User: How does a binder grip a surface where nonpolar patches lie among acidic side chains? That is the problem at this site on an Archease domain-containing protein, and I have a 74-residue minibinder for it.

Target: MTEILLINLIRMKTVEYLPHIADIRMKIQGSTQEELFRAGMEGIGRILKTSVFESVAKADQIQQFSLDSVDITALLVEFLNEVLMYSHTQKAVFLKLEIGYIDEHKLTAKIFGIRVEDFDDDIKAVTYHEADVIINESGIFETIIVLDI

Starting binder: SEEEEYQKLFEEVVELFEEVKKRAVSRGNPKLFRIMLRAYIEFLKERVFGEGGRASRKKLLYFRKLLREILAAQ

Co-folded model of the target and the binder:
């Protein structure tokens, strides 16, 4: 009797239309602000196509840009979205970062990538969700970055 | 031409994003910067994933209106 009642409750039908959200949470760390930014770009690139990082091929895609921001967290999110935009528009995986200038408010960067025919996975955006750059107890820069896929 | 009008509108939206960012940075206004950056992330998504590989004219008009309203409130 009790099992039949529970089965009847479990067999109730409902329809709820929820947004489909597929997220990747990546934790990145760097001994310096520069290394943190390099880790973030590598994290994106490995999701897009990890085999590029095992290649000895020479970079054939170059992009240069400058960014201004209000704090390190905002600058990182801004930077990672620029990397992602260029990855999509150039169909490339960026794996090397040359920094001309960086501080908590500014970045002048050159990024080097390899053109690919397709990506292993898509990333639609780098979000602000959970982004909070801190220096941990070991003196290491770290944050979680949530990627919208 | 329609394409010339599209490109003018696109460039205007880009310039408006740059103006909002410039104000947020120069005034040290992180709230304004976050509002701008969230809108900018949506703009990038429209540019990459929009129909025909670009943001629609309707979306560009939306961003222009939004950014003008943000600037006027400053």

Expert: We can compare each mutant of the binder with the template, meaning the best design so far. Every structure and effect discussed here is predicted, with no measured binding data involved.

User: Would P to I at position 30 with R to W at position 34 be worth keeping?

Expert: No, predicted binding declines sharply. In the binder's second helix, P30 rests against target V70, and R34 against target Y128. The mutant has no reliable docked structure. The bulkier replacements may crowd this end of the site, but their effects cannot be separated.

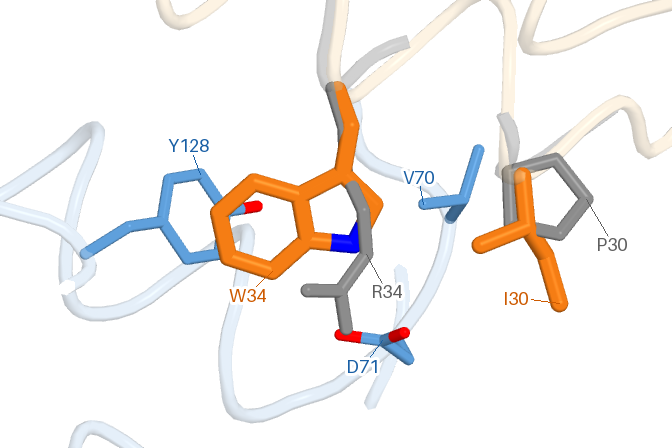
P to I at position 30 and R to W at position 34, overlaid on the template's pose near target V70 and Y128, with old side chains gray, new ones orange and target residues blue. Throughout, dashed lines are the polar contacts of just the one model drawn; some don't hold up in repeat predictions, and the text doesn't count them.

User: Should I expect K to R at position 21 with L to D at position 37 to boost binding?

Expert: No, expect a steep decline. K21, in the binder's first helix, forms a salt bridge with target E78, while L37 nestles against target V77, E78 and Y128. The mutant cannot be placed with confidence. Burying a carboxylate beside E78 is a plausible cause, though neither mutation is isolated.

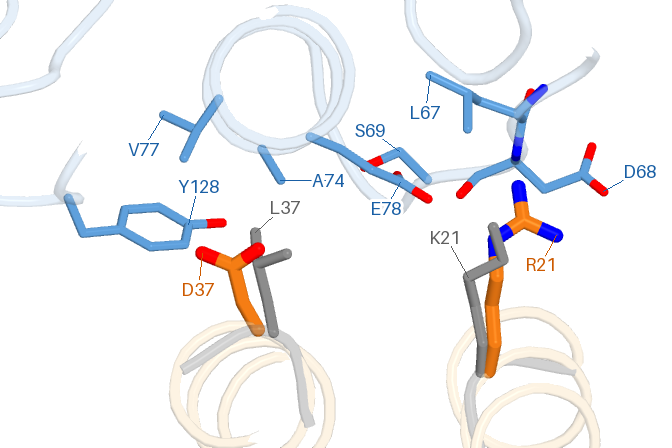
K to R at position 21 and L to D at position 37, overlaid on the template's pose near target V77, E78 and Y128.

User: If K to R at position 45 were the only difference, would binding remain the same?

Expert: Yes, predicted binding is about the same. Both side chains form a salt bridge with target D148, while packing moves from target A125 to K124. Either positive group seems to serve, and the template keeps K45.

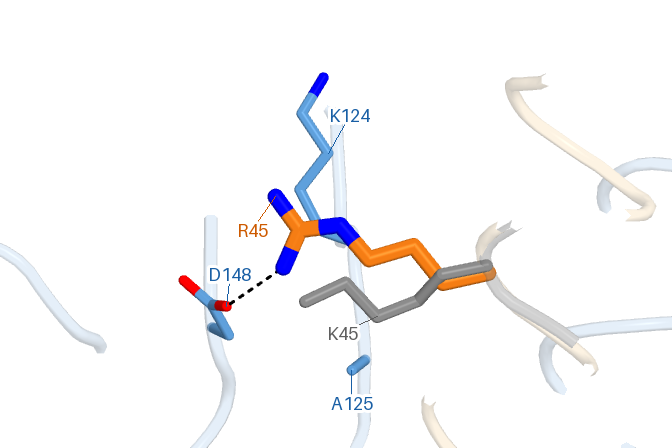
K to R at position 45, with target K124, A125 and D148.

User: Does N to L at position 29 with F to M at position 49 make a better or a worse binder?

Expert: A much worse one, by prediction. The binder's loop residue N29 only grazes target V70, whereas F49 lies against target H88 and K124. No dependable complex emerges. Losing the ring may matter, but so may altering the loop.

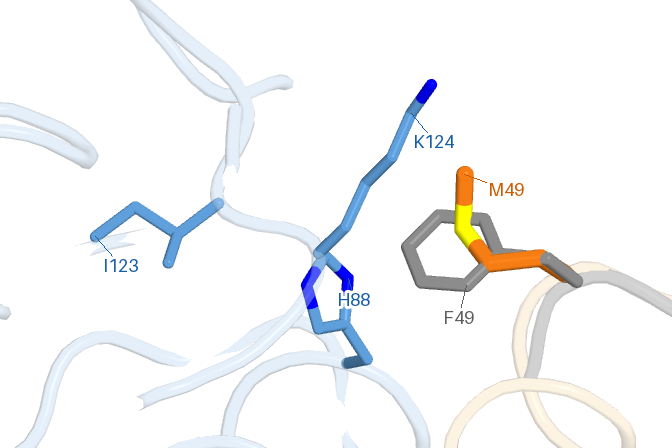
F to M at position 49, overlaid on the template's pose near target H88 and K124.

User: Is Y to R at position 40 with R to L at position 47 worth adopting?

Expert: No, computed binding falls greatly. Binder Y40 hydrogen-bonds to target E82, and R47 brushes target M85. Arginine could in principle pair with E82, but the mutant's placement is too uncertain to show any such contact.

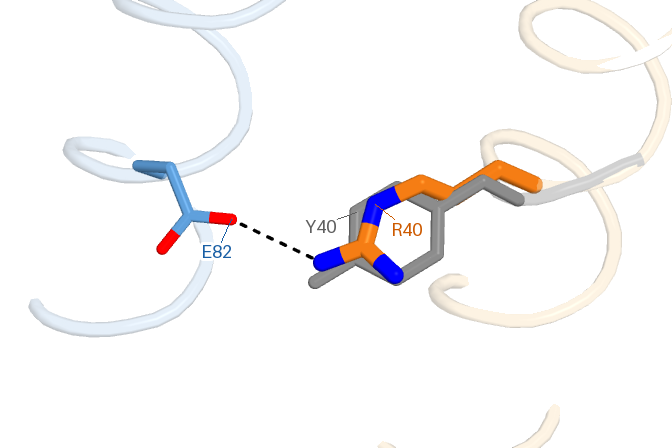
Y to R at position 40, with target E82.

User: Is F to Q at position 49 likely to boost binding?

Expert: No, expect a large decline. With glutamine replacing the ring that meets target H88 and K124, the binder finds no convincing position. As this mutation stands alone, it suggests that a flexible polar amide cannot replace that broad aromatic surface.

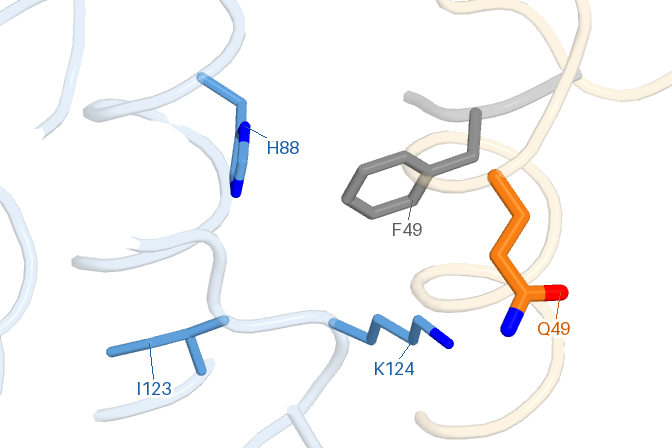
F to Q at position 49, with target H88, I123 and K124.

User: With only F to V at position 33, would binding stay level?

Expert: No, it is predicted to drop heavily. Binder F33 spans target S69, V70 and A74, and the mutant has no trustworthy binding mode. Valine is nonpolar too, but probably too short to cover this patch, and its branching is less suited to a helix.

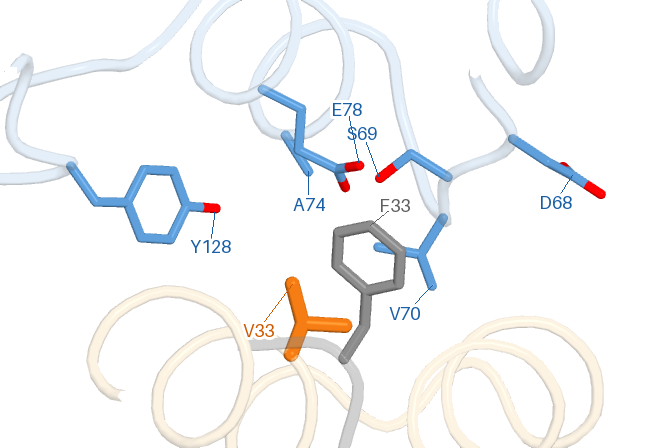
F to V at position 33, with target S69, V70 and A74.

User: Is the binder better or worse with K to Q at position 21?

Expert: Far worse, in the prediction. Neutral glutamine cannot reproduce lysine's salt bridge to target E78, and the docking becomes uncertain. Positive charge therefore seems important beside this acidic residue.

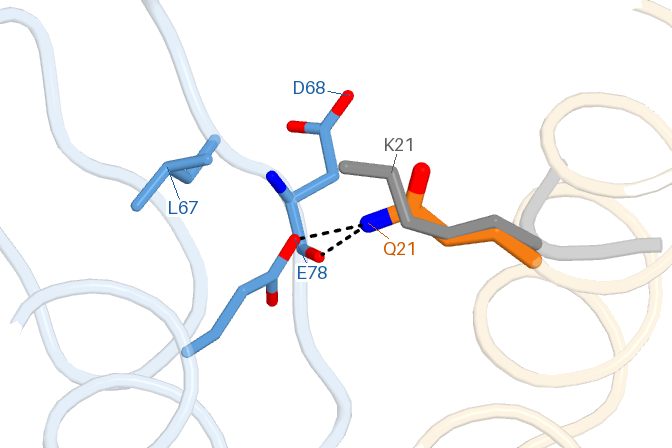
K to Q at position 21, with target D68 and E78.

User: Would F to H at position 33 be worth keeping?

Expert: No, modelled binding declines. Binder H33 still meets target S69 and V70 and adds a hydrogen bond to target E78, but loses A74. A ring seems to preserve more of the fit than valine does, although the new polar bond apparently cannot repay the lost nonpolar packing.

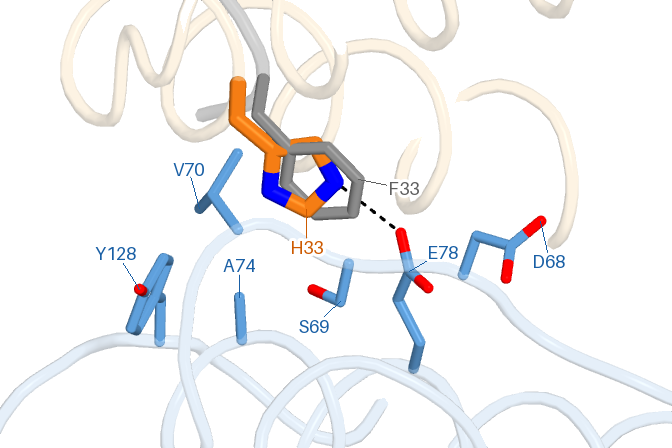
F to H at position 33, with target S69, V70, A74 and E78.

User: Should I expect a boost from F to T at position 33 with L to Y at position 44?

Expert: No, expect a severe drop. The mutant replaces both the ring over target V70 and the leucine against target N81 and M85, leaving no credible complex. Threonine is shaped like valine and may share its shortcoming, so tyrosine's own effect is unknown.

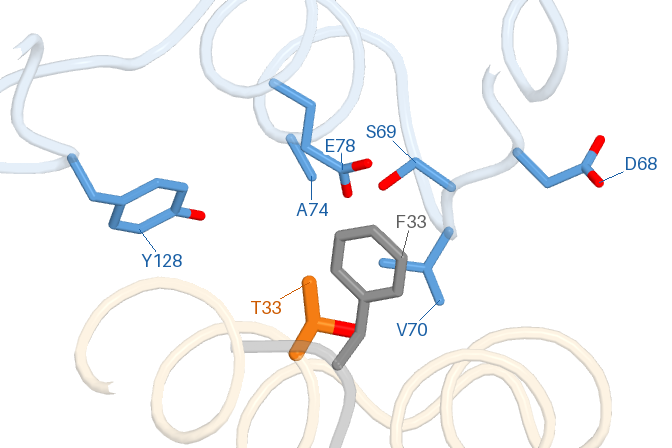
F to T at position 33, with target S69, V70 and A74.

User: If L to K at position 44 stood alone, would binding hold steady?

Expert: No, it is computed to decrease. Lysine leaves target N81 and M85 for salt bridges with target D23 and D148. The binder shifts, so L37 loses target E78 and Y40 loses its hydrogen bond to target E82. The new charge pairs seem to come at the expense of the wider fit.

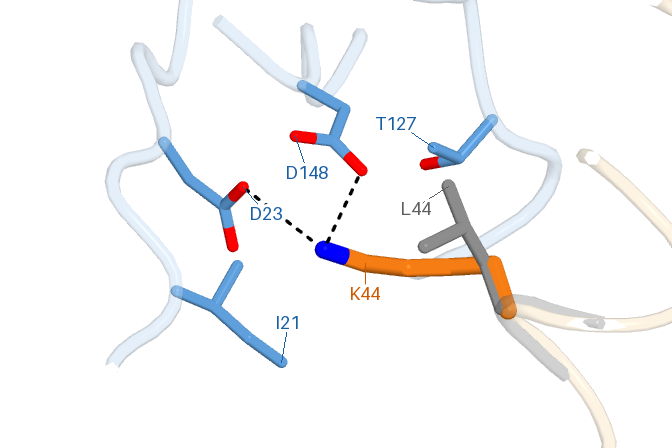
L to K at position 44, with the template overlaid on the new pose near target D23 and D148.

User: Does F to T at position 33 with R to F at position 47 give a better or a worse binder?

Expert: A far worse one is predicted. The mutant has no reliable placement, so nothing shows whether F47 improves on arginine's light contact with target M85. Uncovering the target patch beneath binder F33 is again a likely contributor.

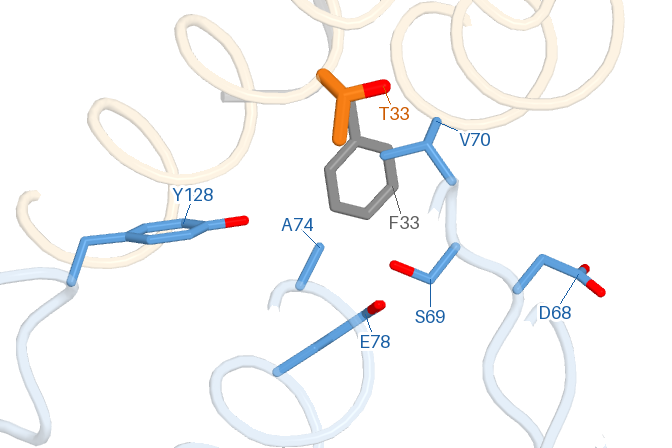
F to T at position 33, overlaid on the template's pose near target S69, V70 and A74.

User: Is K to M at position 21 with A to G at position 24 worth adopting?

Expert: No, predicted binding falls steeply, and the binder's position becomes doubtful. Methionine, like glutamine, lacks the charge to pair with target E78. Binder A24 hardly reaches target V70, but glycine there could also loosen the first helix.

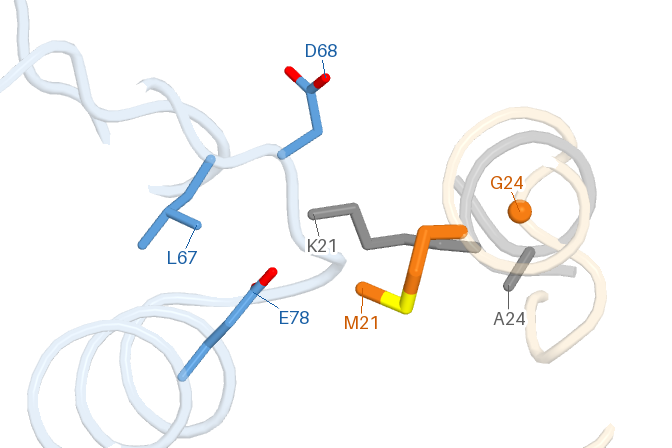
K to M at position 21 and A to G at position 24, overlaid on the template's pose near target D68 and E78.

User: Should I expect R to E at position 38 to boost binding?

Expert: Yes, a boost is predicted, and this mutant becomes the template. Both side chains merely skim target Y128, so the contacts do not explain the gain. The charge reversal might ease repulsion among the second helix's many positive residues.

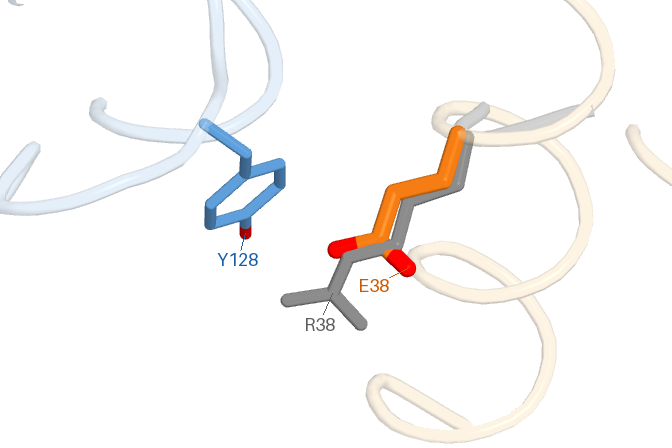
R to E at position 38, with target Y128.

User: With K to R at position 21 and N to D at position 29 added, would binding remain the same?

Expert: No, it is expected to decrease. In this template, K21 also lies against target D68 and hydrogen-bonds to its backbone. Arginine keeps that bond and the E78 salt bridge but loses the packing, while binder L37 gains target A74. Position 29 still just grazes target V70. Arginine's broad tip may fit less well, though two things change here.

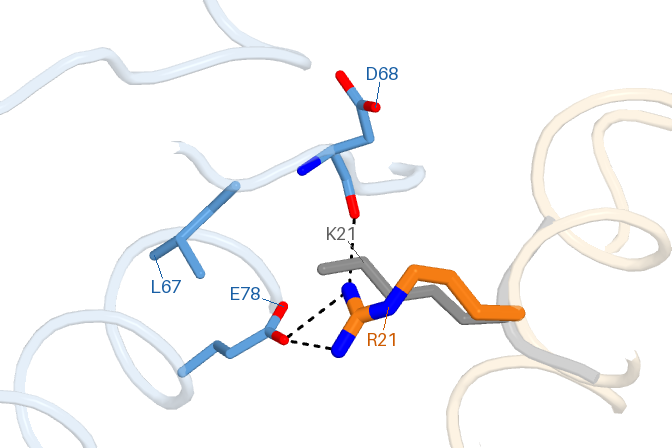
K to R at position 21, with target D68 and E78.

User: Is the binder better or worse with L to V at position 37 and Y to S at position 40?

Expert: Much worse, as modelled, with no convincing docked arrangement. Both side chains shrink in the middle of the interface. Valine probably covers less of target V77, E78 and Y128, and serine's hydroxyl may fall short of target E82.

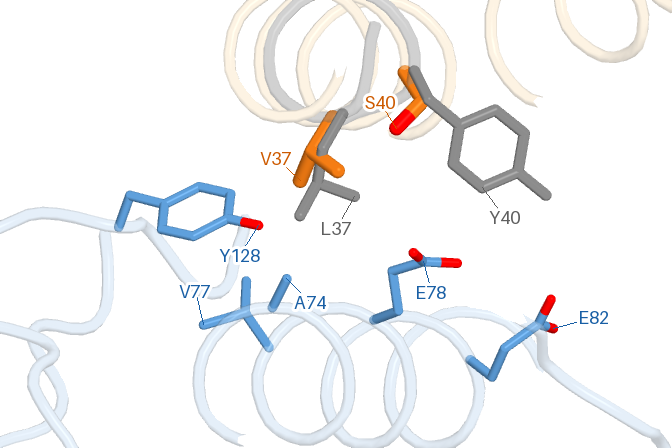
L to V at position 37 and Y to S at position 40, with target V77, E78, E82 and Y128.

User: Would R to I at position 34 with E to I at position 38 be worth keeping?

Expert: No, computed binding declines greatly. Binder R34 leans on target Y128, with E38 at its fringe, and the mutant cannot be docked dependably. This edge may prefer long, water-friendly side chains, or two branched residues may strain the helix.

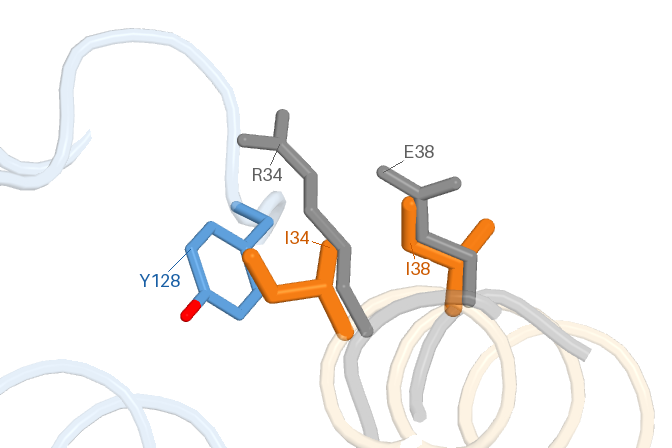
R to I at position 34 and E to I at position 38, overlaid on the template's pose near target Y128.

User: Is N to D at position 29 with K to E at position 58 likely to boost binding?

Expert: Yes, a gain is predicted, and both join E38 in the template. Position 29 keeps its faint contact with target V70, and position 58, in the binder's third helix, has no lasting target contact either way. Direct contacts offer no explanation, and neither mutation can take sole credit. The added negative charge might stabilize the binder itself.

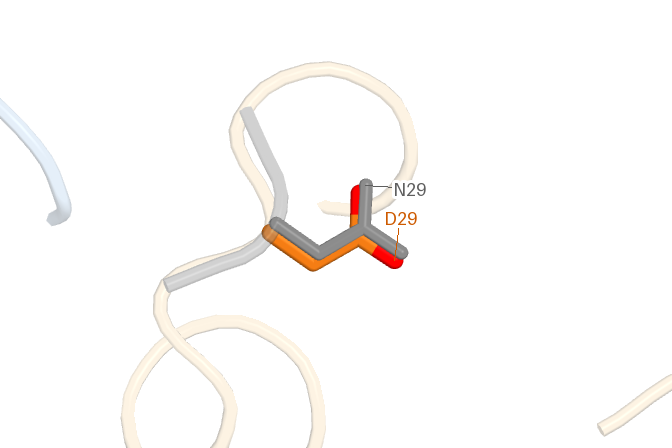
N to D at position 29, with no target residue near enough to draw.

User: If F to M at position 33 and F to S at position 49 were the only differences, would binding stay level?

Expert: No, it is predicted to fall sharply. Binder M33 keeps target S69 and V70 but trades A74 for E78, while S49 lets go of target H88 and K124. Binder L37 slides from target V77 to A74, and binder I41 from target N81 to T127. Removing both rings appears to disturb the packing between them.

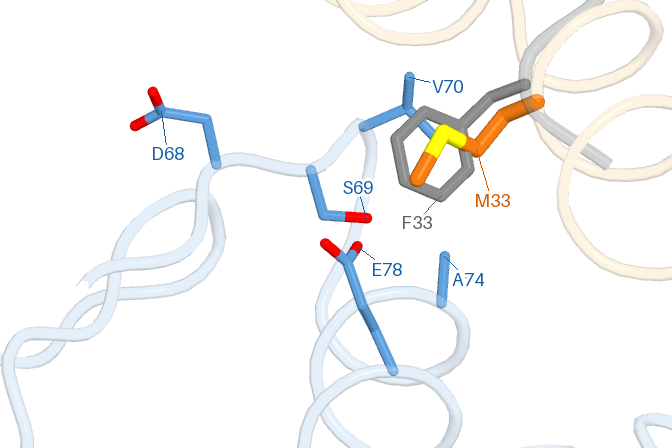
F to M at position 33, with target S69, V70, A74 and E78.

User: Which design ranks highest overall?

Expert: The one with N to D at position 29, R to E at position 38 and K to E at position 58. Its predicted binding is far better than the starting binder's, and its interface is modelled with confidence.

Final binder: SEEEEYQKLFEEVVELFEEVKKRAVSRGDPKLFRIMLEAYIEFLKERVFGEGGRASREKLLYFRKLLREILAAQ

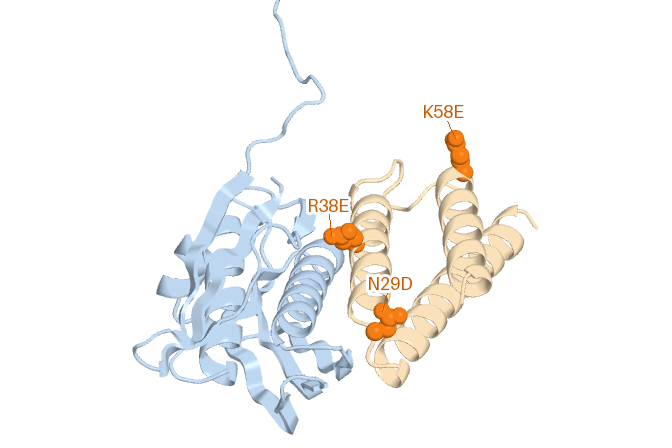
The whole final complex, with the target pale blue, the binder pale orange and the side chains that differ from the start as orange spheres.

User: What does this target want from a binder?

Expert: The predictions favor a helix with a nonpolar aromatic ring near each end of its contact face: F33 on target S69, V70 and A74, and F49 on target H88 and K124. Between them, binder L37, I41, L44 and V48 form a nonpolar ridge along target V77, N81, M85 and H88. On the flanks, binder V25 meets target D68 and S69, and binder R34 meets target Y128.

They also favor partners for the target's acids: lysine at position 21 for E78, tyrosine at 40 for E82, and lysine or arginine at 45 for D148. Outside the main contacts, they favor acidic residues at binder position 38 and, jointly, 29 and 58.

They disfavor small or polar replacements for the rings, a neutral residue at position 21, and charge within the ridge, even where it creates new salt bridges.